A methionine on an exposed helix sits in the middle of this site, with a proline and a tyrosine close by and charged side chains around the rim. The target is a carbonic anhydrase from Bacteroidota, and the binder is an 82-residue minibinder that lays its β-sheet across the site. All structures and binding outcomes here are predicted by computation, and none is measured.

Target sequence: MDAQEALKILKEGNERFVAGELKHPHTSNTRRDNLTESQHPFAVVLSCADSRVVPELIFDQGLGDLFVIRVAGNIAKDKVLGSMEYAVKFLNSKLIIVLGHESCGAVGASLGDSDPGGHIGAIIEKIKPAVYMAKRMPGDHLTNAIQVNAQLVSEEIKEAKPILNEAVKHGGLEVISAYYELATGKVKFFD

Starting binder: QNIYDEGNGVVLVVPFTPRLLRLERLAREAGERFKDQGLDAHAFRFIFNGVEYLAFFVHVKEATPEQLREIEEFKEEARKLL

Backbone model:
Amino acid sequence: MDAQEALKILKEGNERFVAGELKHPHTSNTRRDNLTESQHPFAVVLSCADSRVVPELIFDQGLGDLFVIRVAGNIAKDKVLGSMEYAVKFLNSKLIIVLGHESCGAVGASLGDSDPGGHIGAIIEKIKPAVYMAKRMPGDHLTNAIQVNAQLVSEEIKEAKPILNEAVKHGGLEVISAYYELATGKVKFFD
Amino acid sequence: QNIYDEGNGVVLVVPFTPRLLRLERLAREAGERFKDQGLDAHAFRFIFNGVEYLAFFVHVKEATPEQLREIEEFKEEARKLL
């Protein structure tokens, strides 16, 4: 399955989610049993860990369909990049979605100058570049920062040597940022 | 003005046109050099609300005096190409 076919499936699944017409594919006990030996996810989704953001529901996908990585602020550091490299190199996934979302708490916490301490500061520091860039753009600062952060993270993934950057150049991998609207259920893809 | 000091870093954000190709090259080269030093640095193009932007960022939690001089040198050279 190439990246554009994978993207079409995600768009159609999100249309079902928005319409309240979820099919709940691939959720049977037979599906679960068939996956005991291997997995073949057709897409990678990096999303926020926010409890309201559940990629399998948002895209109407089931067991084994998506390789999902969830971290506050949908940021990509070494372990997130390593997880993506695994899916691309060993599982042959051809699509990565970086999914930001409306009212992201991690991005919201990064707008100000507060340092909450502990390991939360590491999340805020990773988001700050997007906040600074978004500060110069017209419109709602939080919404802009969320969308710029997802786009910045997608660029970091495309440039990540040696595996992801080569997969983009020569392996048919596409990395697409997106924005999930909590109010409507709709995902806006920046493709 | 398209270059700003933010926190301990620098941000460049400008609507891209082909006359900025030299600036893009400078920013991408600087970004790679700062990344090789372990800094959080990024140079890229992106589209936002129908406008293509050239963006660059370098962020430092702790910078050596040499790194601070390199960042100032980048800012000086980038201003010449804007």

That methionine is target Met133, covered at the start by binder Val11, Val13, Phe44, Ala55 and Phe57. Residues numbered above 82 always belong to the target, and all others named here belong to the binder. Each trial modifies the incumbent, the best design so far, and is judged against it.

Trial 1 makes Phe57Pro, removing a ring on strand 4 that rests against target Pro129, Tyr132 and Met133. Predicted binding is essentially unchanged. Proline keeps Pro129 and Met133, while binder Phe46 also reaches Met133, which may compensate for the missing ring. The starting design remains the incumbent.

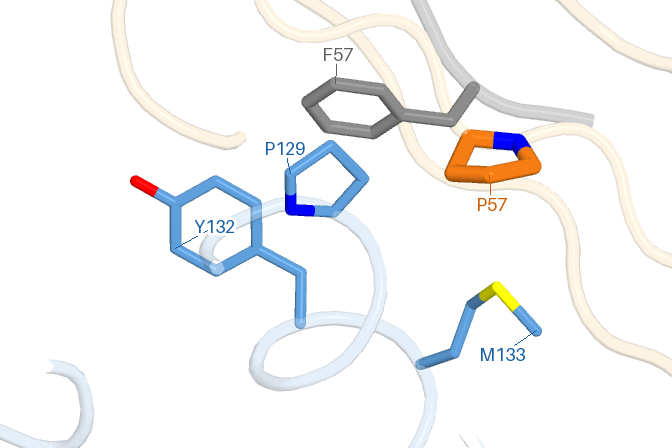
Phe57Pro beside target Pro129, Tyr132 and Met133, with the old side chain gray, the new one orange and target residues blue. Dashes in these pictures mark polar contacts in a single prediction; the description keeps to bonds found in a majority of the models.

Trial 2 combines Lys35Tyr/Phe46Gln/Ile47Lys. Lys35 forms a salt bridge with target Glu159, Phe46 lies against Met137 and Gln151, and Ile47 grazes Gln151. The variant is a poorer predicted binder. Tyr35 meets Glu159 without pairing charges, Gln46 loses Met137, and Lys47 finds no lasting partner. The missing salt bridge and the reduced nonpolar cover are both plausible causes.

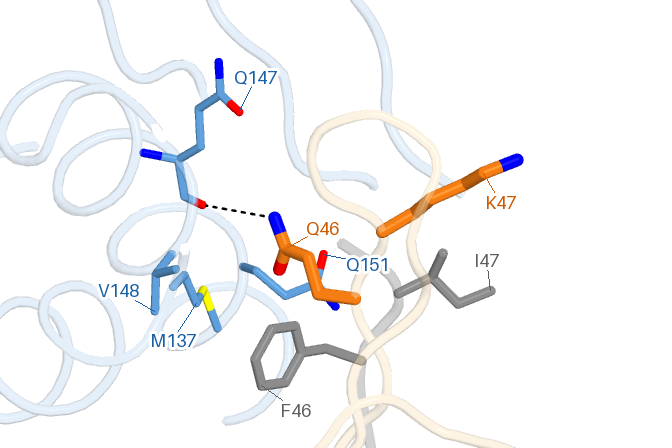
Phe46Gln/Ile47Lys with target Met137, Gln147, Val148 and Gln151.

In trial 3, Phe56Gly replaces a strand 4 residue that only brushes target Met133. Predicted affinity falls sharply. The binder can no longer be placed reliably on the target. Since so little direct contact is at stake, the ring probably supports the binder's own fold, and flexible glycine is also a poor strand former.

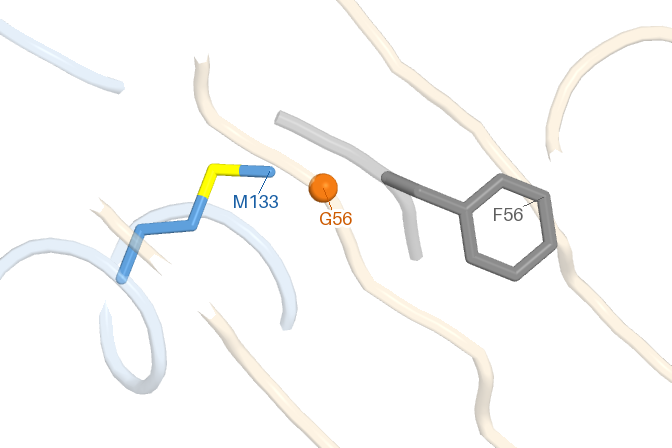
Phe56Gly near target Met133.

Trial 4 tests Tyr4Trp/Arg28Asn/Arg45Asn. Tyr4 leans on target Arg136, Arg28 has no stable contact, and Arg45 just reaches Glu155. Predicted affinity holds about level, so the incumbent stays. Trp4 also leans on Arg136, and neither asparagine engages the target. Either aromatic ring seems able to accommodate the arginine.

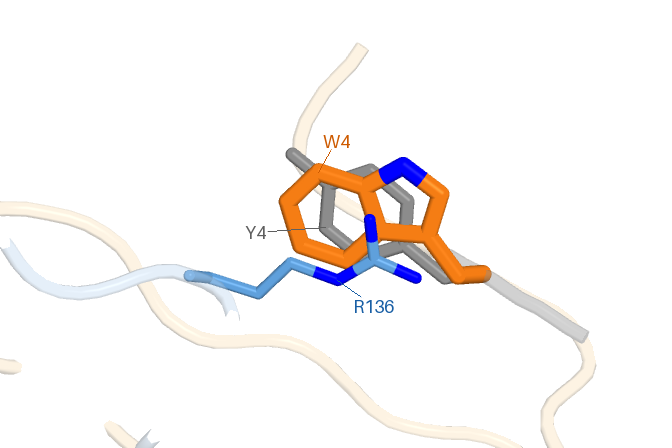
Tyr4Trp beside target Arg136.

Glu6Lys/Phe44Leu/Arg45Ala follows in trial 5. Glu6 touches target Tyr132 and forms salt bridges with Lys135 and Arg136, Phe44 covers Met133, Leu152 and Glu155, and Arg45 skims Glu155. This design is expected to be a weaker binder. Lys6 puts a positive charge near Lys135, Leu44 keeps the ring's partners and adds Gln151, and binder Val11 and Phe57 slip off Met133. Repulsion or looser central packing could be responsible, but the trial does not separate them.

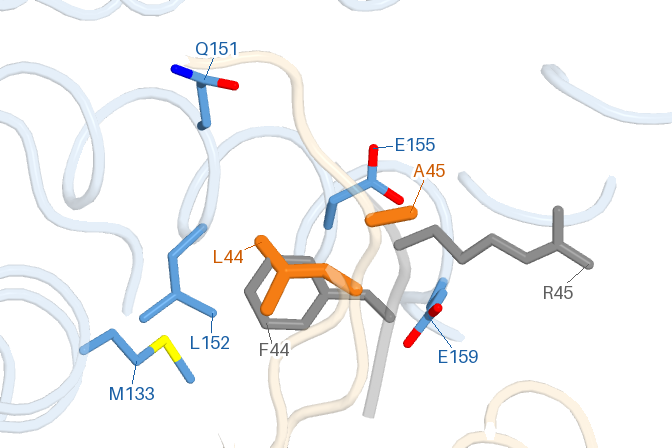
Phe44Leu/Arg45Ala with target Met133, Gln151, Leu152 and Glu155.

Trial 6, Lys61His, alters a loop residue in marginal contact with target Glu125. There is no appreciable change in predicted binding. Histidine makes equally little contact, which suggests that neither side chain contributes much. The starting design is still the incumbent.

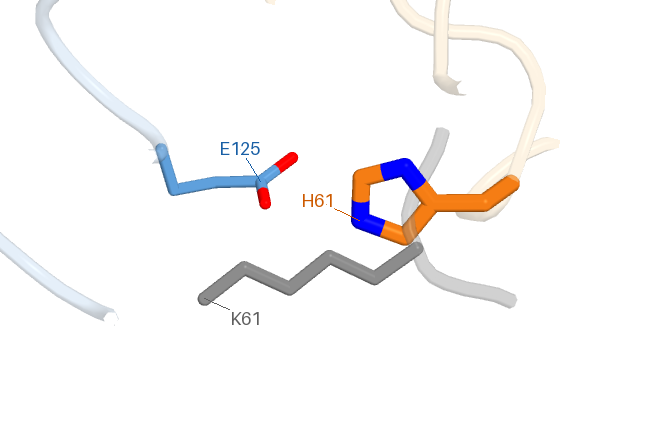
Lys61His near target Glu125.

Trial 7 introduces Glu6Ala/Lys35Arg/His42Tyr. Glu6 pairs with target Lys135 and Arg136, Lys35 pairs with Glu159, and His42 touches Leu152 and hydrogen bonds to Glu156. Predicted affinity rises, and all three substitutions are carried forward. Ala6 retains only its contact with Tyr132, Arg35 preserves the salt bridge, and Tyr42 lies against Leu152 and Glu156 without the hydrogen bond. Binder Tyr4 gains a hydrogen bond to the Tyr132 backbone. A larger ring and arginine's broad charged group may suit this acidic edge, though no single substitution can take the credit.

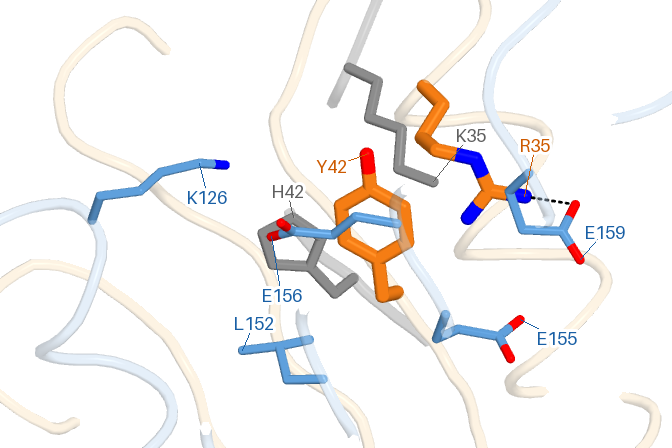
Lys35Arg/His42Tyr with target Leu152, Glu156 and Glu159.

Trial 8 makes Phe57Met in the new incumbent, where the ring contacts target Pro129 and Met133. Predicted binding is reduced. Methionine keeps both partners and adds Leu152, so the contacts do not explain the loss. Given that proline was tolerated, this position may prefer a conformationally restricted side chain to a flexible one.

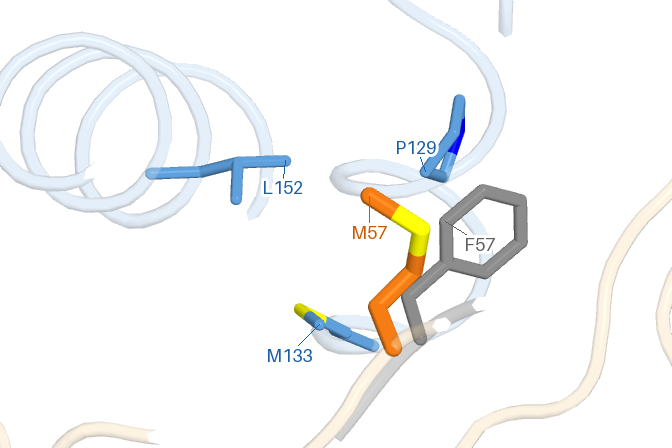
Phe57Met with target Pro129, Met133 and Leu152.

In trial 9, Ala6Glu restores the original residue where alanine touches target Tyr132. The result is a comparable predicted binder, and Ala6 is retained. Glutamate recovers the Lys135 salt bridge while binder Tyr4 loses its bond to the Tyr132 backbone, possibly an even trade. This reversal suggests that the gain in trial 7 comes from position 35, position 42 or both.

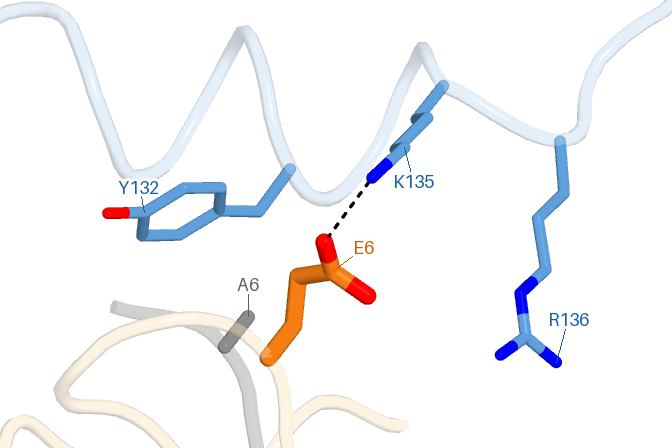
Ala6Glu beside target Tyr132, Lys135 and Arg136.

Trial 10 is Gly9Trp, at a strand 2 position with no persistent target contact. The variant is expected to be a stronger binder and becomes the incumbent. Trp9 settles against target Pro129 and Tyr132 and hydrogen bonds to both the side chain and the backbone of Glu125. The indole probably helps by covering nonpolar surface while offering its NH to nearby oxygens.

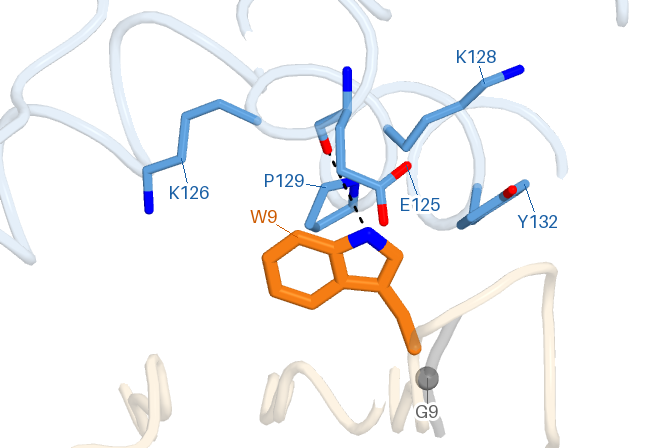
Gly9Trp with target Glu125, Pro129 and Tyr132.

Trial 11 repeats Phe57Pro, now that the ring touches target Pro129, Met133, Leu152 and Glu156. Predicted affinity stays much the same, and Phe57 is kept. Proline reaches only Pro129 and Met133, implying that the ring's other contacts are dispensable.

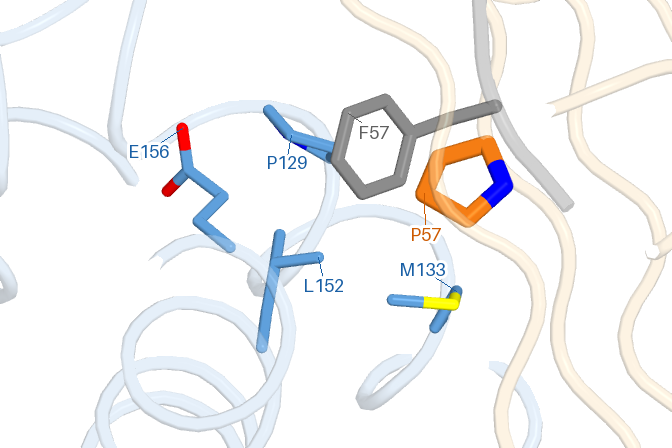
Phe57Pro with target Pro129, Met133, Leu152 and Glu156.

Trial 12 applies Arg45Asp/Phe46Tyr/Ala55Ile. Arg45 lightly contacts target Glu155, Phe46 sits against Met137 and Val148, and Ala55 faces Met133. This is a far poorer predicted binder. Tyr46 leaves its nonpolar patch for Met133 and a hydrogen bond to Gln151, Ile55 stays on Met133, and Asp45 has no stable partner. Farther away, binder Tyr4 loses Tyr132 and Arg136, and Trp9 loses a hydrogen bond to Glu125. Added bulk near the center may shift the whole sheet, and aspartate may be unwelcome near Glu155, but the effects are confounded.

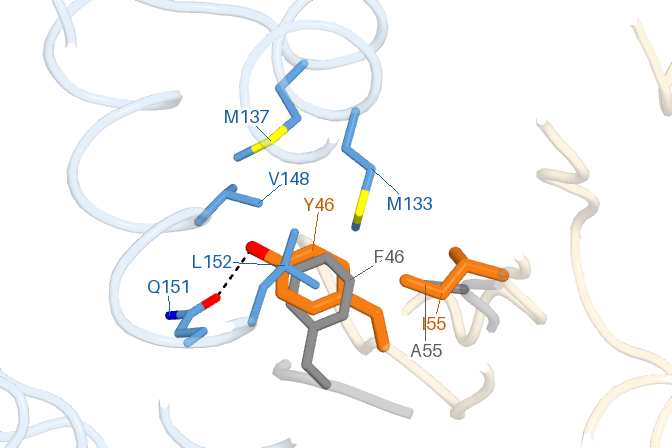
Phe46Tyr/Ala55Ile with target Met133, Met137, Val148 and Gln151.

Phe48Val, in trial 13, replaces a strand 3 ring that spans target Met137, Asn144, Gln147 and Val148. Predicted binding is improved, and Val48 joins the incumbent. Valine touches just Met137 and Asn144, but binder Phe44 regains Met133, Arg28 forms a salt bridge with Glu155, and Arg35 nestles against Glu159. Removing the phenyl ring from this partly polar spot may let the rest of the binder seat better.

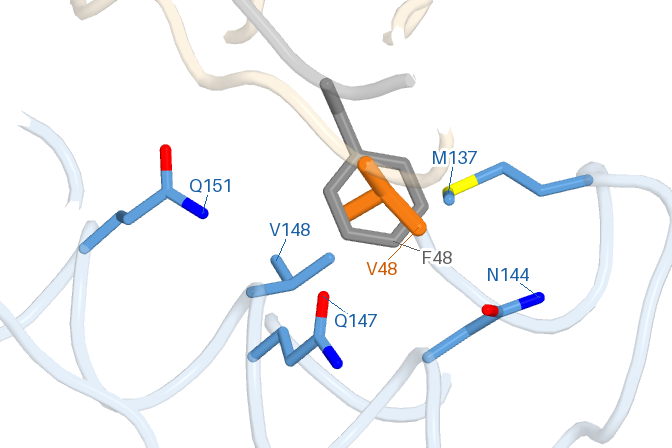
Phe48Val with target Met137, Asn144, Gln147 and Val148.

Trial 14 brings together Ala6Leu/Trp9Tyr/Phe46Thr. Ala6 touches target Tyr132, Trp9 engages Glu125, Pro129 and Tyr132, and Phe46 covers Met137, Val148 and Gln151. Predicted affinity hardly moves, and the incumbent stands. Leu6 stays on Tyr132, while Tyr9 covers Lys128, Pro129 and Tyr132 and bonds to the Glu125 backbone, apparently filling tryptophan's role. Thr46 trades the nonpolar patch for a hydrogen bond to Gln151. Losing that patch is therefore not always costly, a caution against blaming position 46 alone in trials 2 and 12.

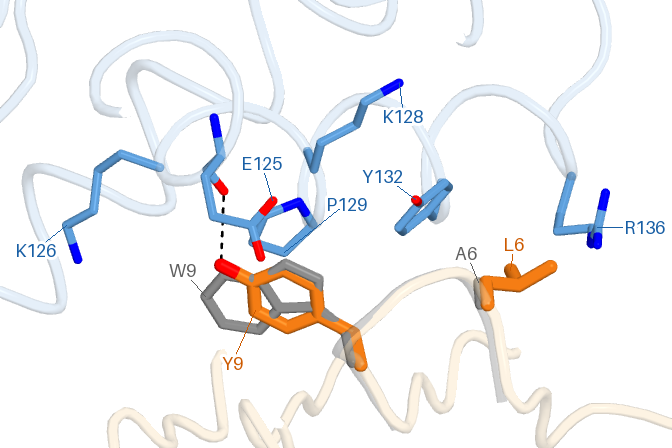
Ala6Leu/Trp9Tyr with target Glu125, Lys128, Pro129 and Tyr132.

Trial 15 makes Val48His, where valine contacts target Met137 and Asn144. Predicted binding is about the same, so valine stays. Histidine reaches all of phenylalanine's former partners and hydrogen bonds to Asn144, while the salt bridges from binder Arg28 and Asp36 disappear. A better polar match may offset those losses, so small size is evidently not the only solution here.

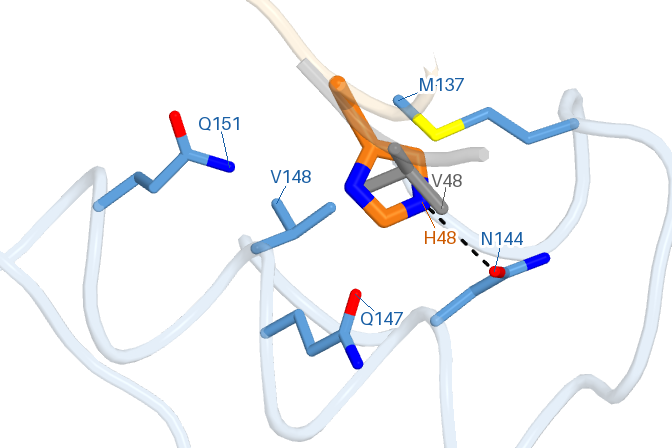
Val48His with target Met137, Asn144, Gln147 and Val148.

The best design overall is that of trial 13, carrying Glu6Ala/Gly9Trp/Lys35Arg/His42Tyr/Phe48Val. It is expected to be a much stronger binder than the start, and its interface is modelled with confidence.

Final binder: QNIYDAGNWVVLVVPFTPRLLRLERLAREAGERFRDQGLDAYAFRFIVNGVEYLAFFVHVKEATPEQLREIEEFKEEARKLL

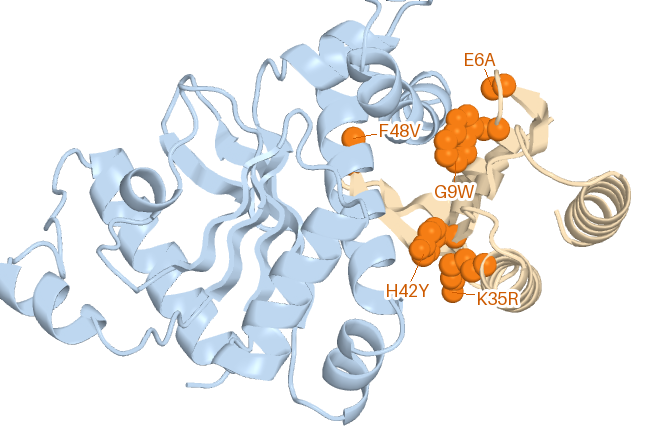
The final complex, with the target pale blue, the binder pale orange and side chains that differ from the start as orange spheres.

Against this target, the predictions favor a nonpolar sheet face over Met133, supplied by binder Val11, Val13, Phe44, Ala55 and Phe57. At one edge they favor an aromatic hydrogen bond donor at position 9, tryptophan or probably tyrosine, to meet target Glu125, Pro129 and Tyr132. Near target Glu156 and Glu159 they favor Arg35 and Tyr42, tested only together. Position 48 does better with valine or histidine than with phenylalanine, position 57 accepts phenylalanine or proline, and position 6 accepts alanine or glutamate.

The clearest things to avoid are glycine at position 56 and methionine at 57. Lysine at 6, loss of the positive charge at 35, aspartate at 45, glutamine or tyrosine at 46 and extra bulk at 55 are also suspect, although each accompanies reduced predicted binding only in combination with other substitutions.